# Antibody Fv variants against an Asp23/Gls24 family protein

The target is an Asp23/Gls24 family envelope stress response protein from Actinomycetes, possibly a single domain of it.

Target sequence: MTETNSGPAPVAAPGDPALRRVHVVVDLQAPPDGAAGGLEAVAEAVAAQLPWPRLPAMTDSASRDAAVVAADDSRSLEVVLLLEARTEEEAEEEAVSVVREALEGAGLSPESASPSQVVVRDAYLP

Starting Fv, with heavy (HC) and light (LC) chains each numbered sequentially: VH: QVQLVQSGAEVKKPGASVKVSCKASGYGLKGSSIHWVRQAPGQGLEWMGYIALRNGETKYNEKFKGKATMTSDTSASTAYMELSSLRSDDTAVYYCARAQYDWEAADYWGQGTTVTVSS VL: DIVMTQSPSTLSASVGDRVTITCKASQSISNYLAWYQQKPGKAPKLLISDAKLLKSGVPSRFSGSGSGTEFTLTISSLQPDDFATYFCQQYYSIPPTFGQGTKLEIK

All structures and outcomes here are computational predictions, not assay measurements.

## HC E104I + LC N31D

HC Glu104, in CDR-H3, forms salt bridges with target Arg21 and Arg121. LC Asn31, in CDR-L1, hydrogen-bonds to the backbone of target Val120 and rests against Arg121.

This variant is predicted to bind less tightly than the starting design, which remains the running best. No reliable pose emerges, so its contacts are unknown. Isoleucine cannot form the two salt bridges, a plausible cost, but the effects of the two edits cannot be separated.

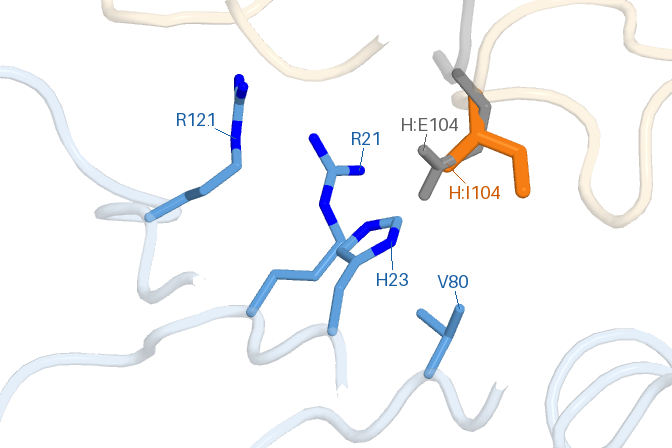
HC E104I, with the old side chain in gray, the new one in orange, and target Arg21, His23, Val80 and Arg121 in blue. These views use one predicted model apiece and draw its polar contacts as dashes; a bond that most other predictions lack is treated as absent in the text.

## HC W103D + LC L54I

HC Trp103, in CDR-H3, touches target Pro126 and makes a backbone hydrogen bond to Arg121. LC Leu54, in CDR-L2, bonds through its backbone to target Gln117.

When this pair is modeled, the complex is stabilized, and the variant becomes the running best. Both backbone bonds persist, and HC Asp103 adds salt bridges to target Arg21 and Arg121, while HC Tyr101 loses its hydrogen bond to target Asp60. Another carboxylate beside two arginines may help, though the LC edit could also contribute.

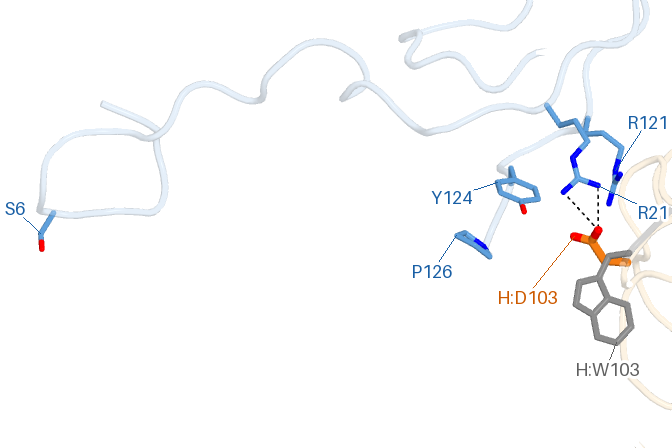
HC W103D beside target Arg21, Arg121, Tyr124 and Pro126.

## HC Q100R

HC Gln100, in CDR-H3, lies against target Ala66 and Val69 and hydrogen-bonds to the Ala66 backbone.

Put simply, Q100R is predicted to make the binder stick more tightly, and it is carried forward. Arg100 keeps those contacts, reaches target Val80, bonds to the backbones of Ala67 and Glu78, and forms a salt bridge with Glu78. HC Tyr108 loses its packing against target Asp72. Arginine's length, charge and several hydrogen-bond donors probably suit this patch of backbone carbonyls beside an acid.

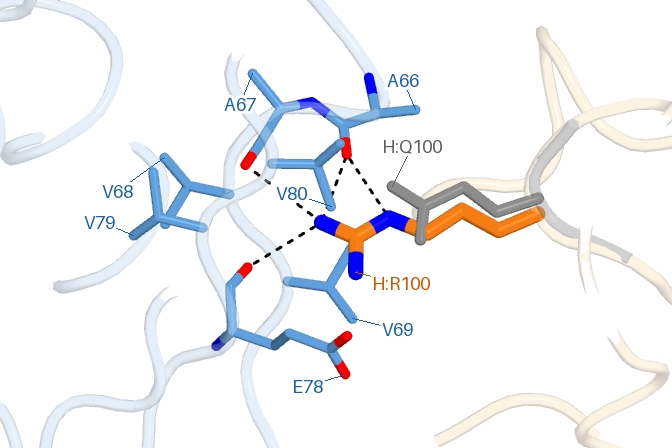
HC Q100R among target Ala66, Ala67, Val69, Glu78 and Val80.

## HC Y101F + HC D103S

HC Tyr101, in CDR-H3, hydrogen-bonds to the backbone of target Ser63 and touches Ala66 and Val80. HC Asp103 pairs with target Arg21 and Arg121 and contacts Asn5.

With Y101F + D103S on the binder, predicted binding is down against the running best. Phe101 sits against target Ser63, Ala66 and Val80 without the hydrogen bond, and Ser103 keeps only the backbone bond to target Arg121. The missing charge, the missing tyrosine hydroxyl or both could be responsible.

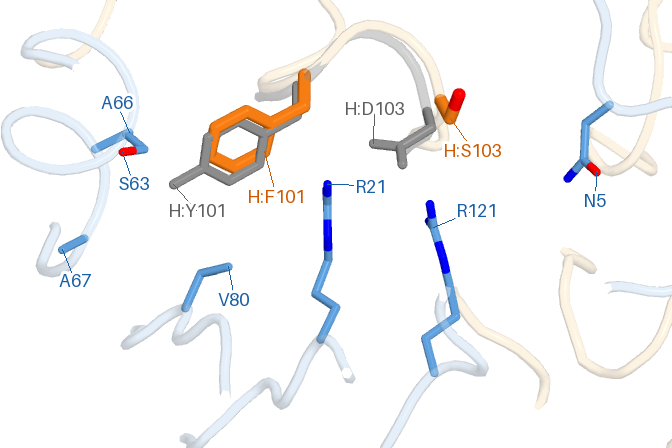
HC Y101F + HC D103S with target Arg21, Ser63, Ala66, Val80 and Arg121.

## HC D103W + LC Y92V

HC Asp103, the partner of target Arg21 and Arg121, returns to tryptophan. LC Tyr92, in CDR-L3, leans on target Pro8.

The double substitution is about neutral for predicted affinity and is not kept. LC Val92 still reaches target Pro8. HC Trp103 loses the salt bridges but keeps the backbone bond to target Arg121 and touches Tyr124. Nearby, HC Asp102 gains a backbone bond to target Arg21, and HC Tyr101 trades target Ser63 and Val80 for Ala62. These adjustments may offset the lost charge.

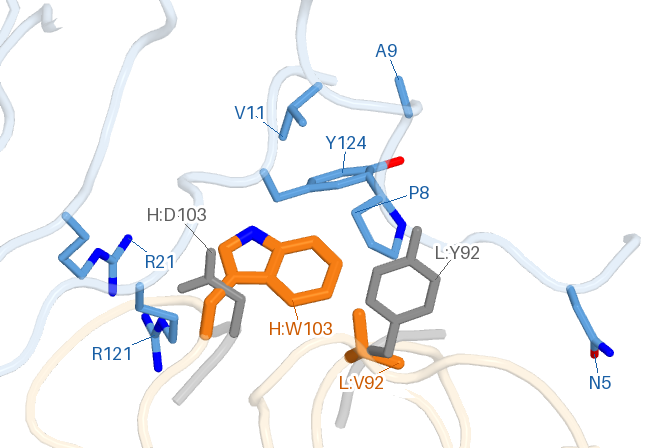
HC D103W + LC Y92V with target Pro8, Arg21, Arg121 and Tyr124.

## HC D103W + LC S30K

Tryptophan again replaces the salt-bridging HC Asp103. Lysine replaces LC Ser30, a CDR-L1 residue that hydrogen-bonds to target Asp122.

For predicted binding, the pair is roughly neutral, and the running best stands. LC Lys30 touches target Asp122 with no salt bridge. HC Trp103 holds the backbone bond to target Arg121, and HC Asp102 again bonds to target Arg21. The loop seems able to accommodate tryptophan, which cautions against crediting the earlier gain to Asp103 alone.

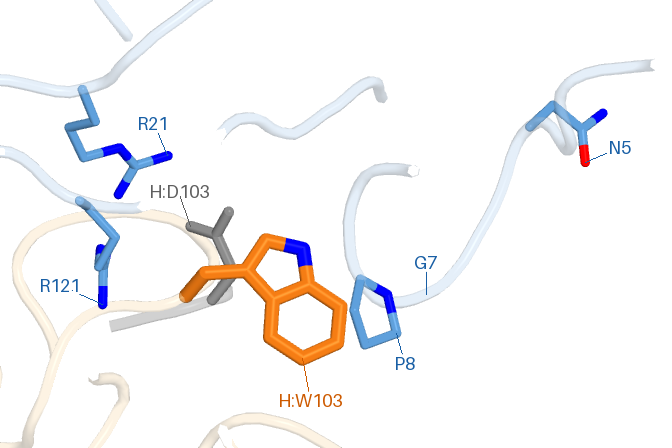
HC D103W near target Asn5, Pro8, Arg21 and Arg121.

## LC D50Y

LC Asp50, in CDR-L2, lies against target Arg121 and forms a salt bridge with it.

The D50Y variant is predicted to bind far less tightly than the running best. Tyr50 hydrogen-bonds to target His23 and contacts Val119, but the salt bridge is gone. HC Tyr101 also loses target Ser63 and Ala66, and HC Tyr27 loses target Glu40. Beyond removing a charge, the bulky ring probably shifts how the whole Fv sits.

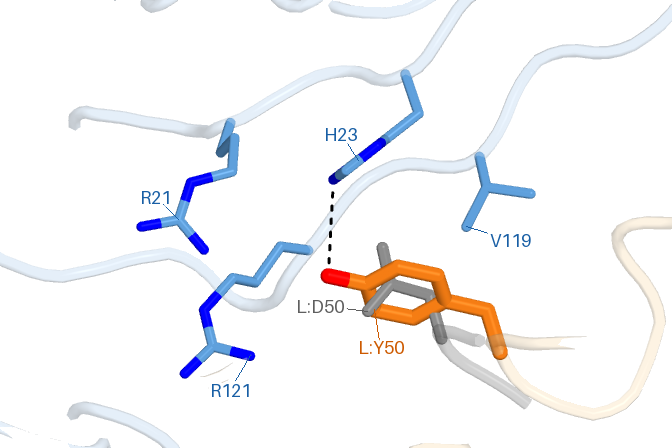
LC D50Y with target Arg21, His23, Val119 and Arg121.

## LC D50S

The same LC Asp50, paired with target Arg121, becomes a small, uncharged serine.

When D50S is modeled, the complex is destabilized, and aspartate stays. Ser50 only grazes target His23, Val119 and Arg121. Since both a small and a large replacement fall short, the charge itself likely matters, with tyrosine's bulk adding a further penalty.

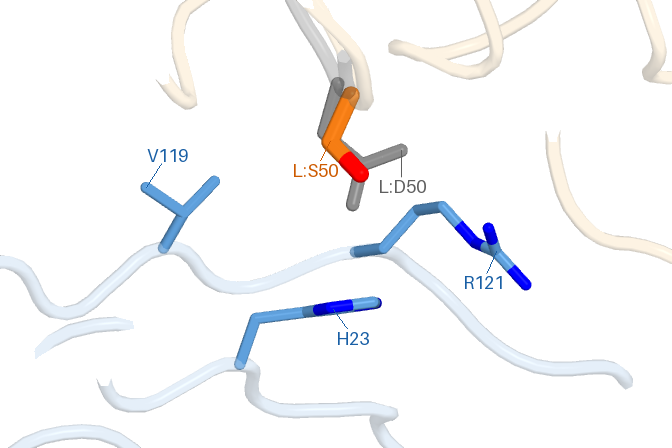
LC D50S facing target His23, Val119 and Arg121.

## HC D103L

Leucine, similar in size but nonpolar, replaces HC Asp103, which contacts target Asn5, Arg21 and Arg121.

In short, D103L is expected to loosen the binder's hold, and it is dropped. Leu103 touches only target Ser6, giving up both salt bridges and the backbone bond to Arg121. HC Glu104 also loses a hydrogen bond to target His23. Unlike tryptophan, leucine apparently brings little to compensate for the missing charge.

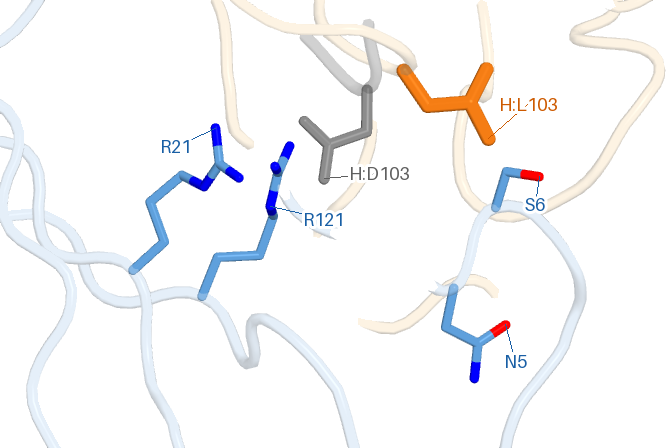
HC D103L with target Asn5, Ser6, Arg21 and Arg121.

## LC Y92V

LC Tyr92, which rests on target Pro8, now changes to valine on its own.

With Y92V on the binder, predicted binding is essentially flat, so tyrosine stays. Val92 maintains the contact, and LC Ser93 picks up target Gly7. The ring appears dispensable, which suggests that Y92V masks no large effect when paired with HC D103W.

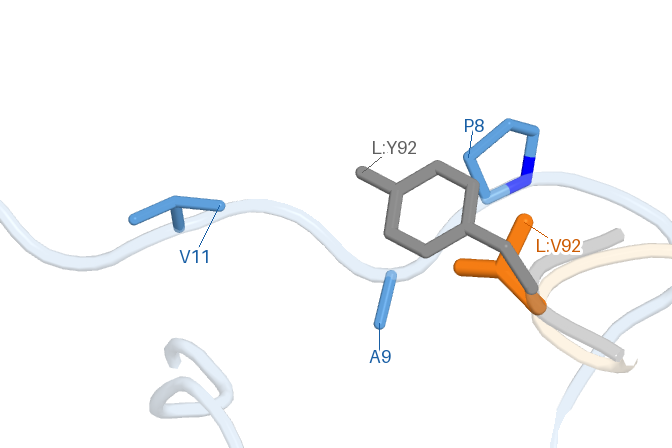
LC Y92V beside target Pro8, Ala9 and Val11.

## LC Y32W + LC K55R

LC Tyr32, in CDR-L1, lies against target Arg121. LC Lys55, in CDR-L2, forms a salt bridge with target Glu78.

The double substitution enhances predicted affinity, and both edits join the running best. Trp32 contacts target Tyr124 as well as Arg121, Arg55 preserves the salt bridge, and HC Tyr108 regains its packing against target Asp72. The broader ring may cover more surface, and arginine may pair more favorably with the acid, but neither edit is tested alone.

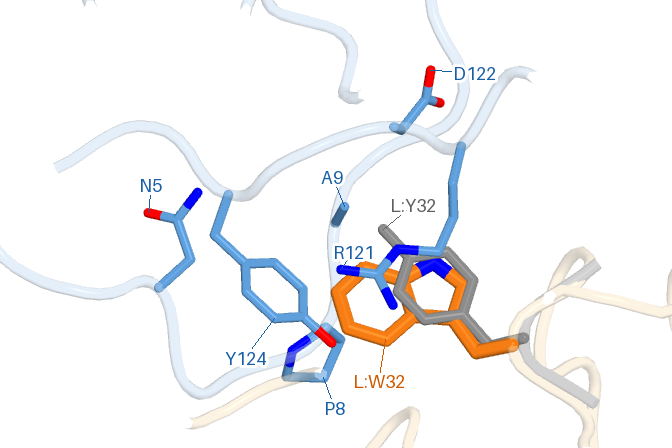
LC Y32W with target Pro8, Arg121, Asp122 and Tyr124.

## HC Y101L + HC E104G

HC Tyr101 now touches target Arg21, Ala66 and Val80 and bonds to the Ser63 backbone. HC Glu104 pairs with target Arg21 and Arg121 and hydrogen-bonds to His23.

For predicted binding, this pair is detrimental, and it is set aside. Leu101 contacts target Ser63 and Ala66, while Gly104 scarcely reaches target Arg121. Other contacts rearrange, with HC Asp102 taking over from HC Asp103 the backbone bond to target Arg121. Both variants lacking Glu104 fare worse, which points to its carboxylate, although each carries a second edit.

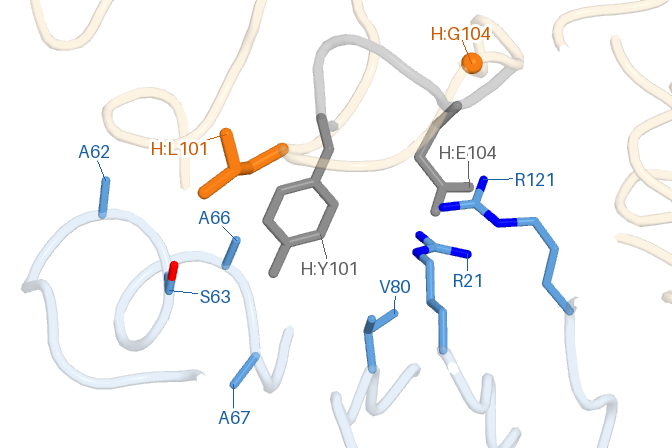
HC Y101L + HC E104G with target Arg21, Ser63, Ala66, Val80 and Arg121.

## HC Y101V + HC Y108H

Valine replaces HC Tyr101, which spans target Arg21, Ser63, Ala66 and Val80. HC Tyr108, at the end of CDR-H3, touches and hydrogen-bonds to target Asp72.

This variant is predicted to bind about as tightly as the running best, which is retained. His108 keeps both interactions, while Val101 only brushes target Ala62 and Ala66. HC Arg100 loses some contacts, and LC Asp50 gains a salt bridge to target Arg21. Tyr101 may matter less than its contacts suggest, or the other changes may compensate.

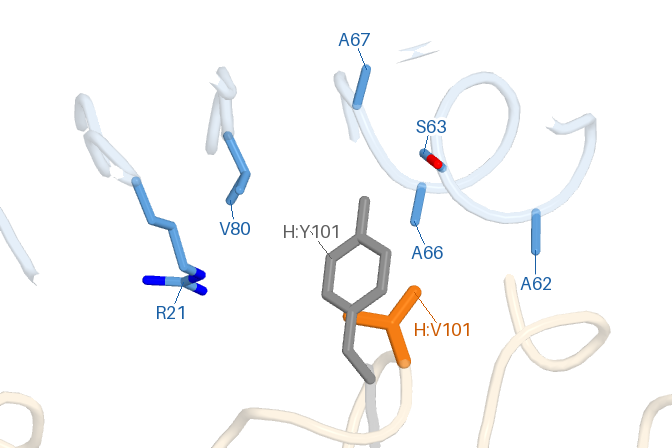
HC Y101V near target Arg21, Ala62, Ser63, Ala66 and Val80.

## HC R100W + HC D103S

HC Arg100 pairs with target Glu78, bonds to the surrounding backbone and touches Ala66, Val69 and Val80. HC Asp103 bridges target Arg21 and Arg121.

When these edits are modeled, the complex is destabilized, and neither is kept. Trp100 retains only packing against target Ala66 and Val69, and Ser103 hydrogen-bonds to target Arg121. LC Asp50 gains a salt bridge to target Arg21, but the polar contacts lost at one or both edited positions probably outweigh it.

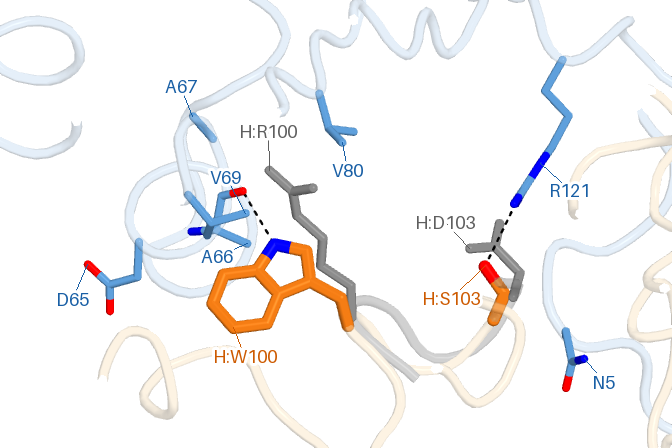
HC R100W + HC D103S with target Ala66, Ala67, Val69, Val80 and Arg121.

## HC Q100R + HC W103D + LC Y32W + LC L54I + LC K55R

The best design overall carries these five edits. Its predicted binding is far better than that of the start, and its interface is modeled with moderate confidence.

Final sequence: VH: QVQLVQSGAEVKKPGASVKVSCKASGYGLKGSSIHWVRQAPGQGLEWMGYIALRNGETKYNEKFKGKATMTSDTSASTAYMELSSLRSDDTAVYYCARARYDDEAADYWGQGTTVTVSS VL: DIVMTQSPSTLSASVGDRVTITCKASQSISNWLAWYQQKPGKAPKLLISDAKLIRSGVPSRFSGSGSGTEFTLTISSLQPDDFATYFCQQYYSIPPTFGQGTKLEIK

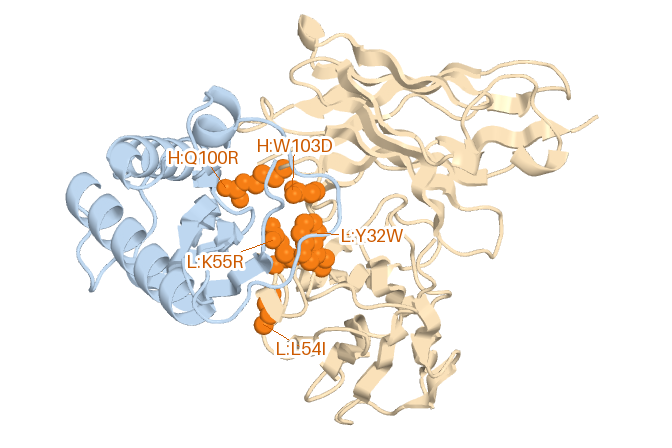
The final complex, with the target in pale blue, the binder in pale orange and the side chains that differ from the start as orange spheres.

The predictions favor acidic side chains around target Arg21 and Arg121. LC Asp50 is the clearest case, while support for HC Glu104 comes only from paired edits. At HC 103, aspartate does better than leucine, although tryptophan is tolerated, perhaps because the loop's backbone bonds compensate.

Around target Glu78, the predictions favor positive charge, above all HC Arg100, which also bonds to the target backbone. LC Arg55 at the same acid and LC Trp32 against target Arg121 and Tyr124 are favored as a pair. There is more freedom at LC 92, which accepts valine, and at HC 101 and 108, which accept valine and histidine together.

The changes to avoid are uncharged residues at LC 50, especially a bulky ring, and leucine at HC 103. With less certainty, the predictions also disfavor serine at HC 103, tryptophan at HC 100 and removal of the acid at HC 104.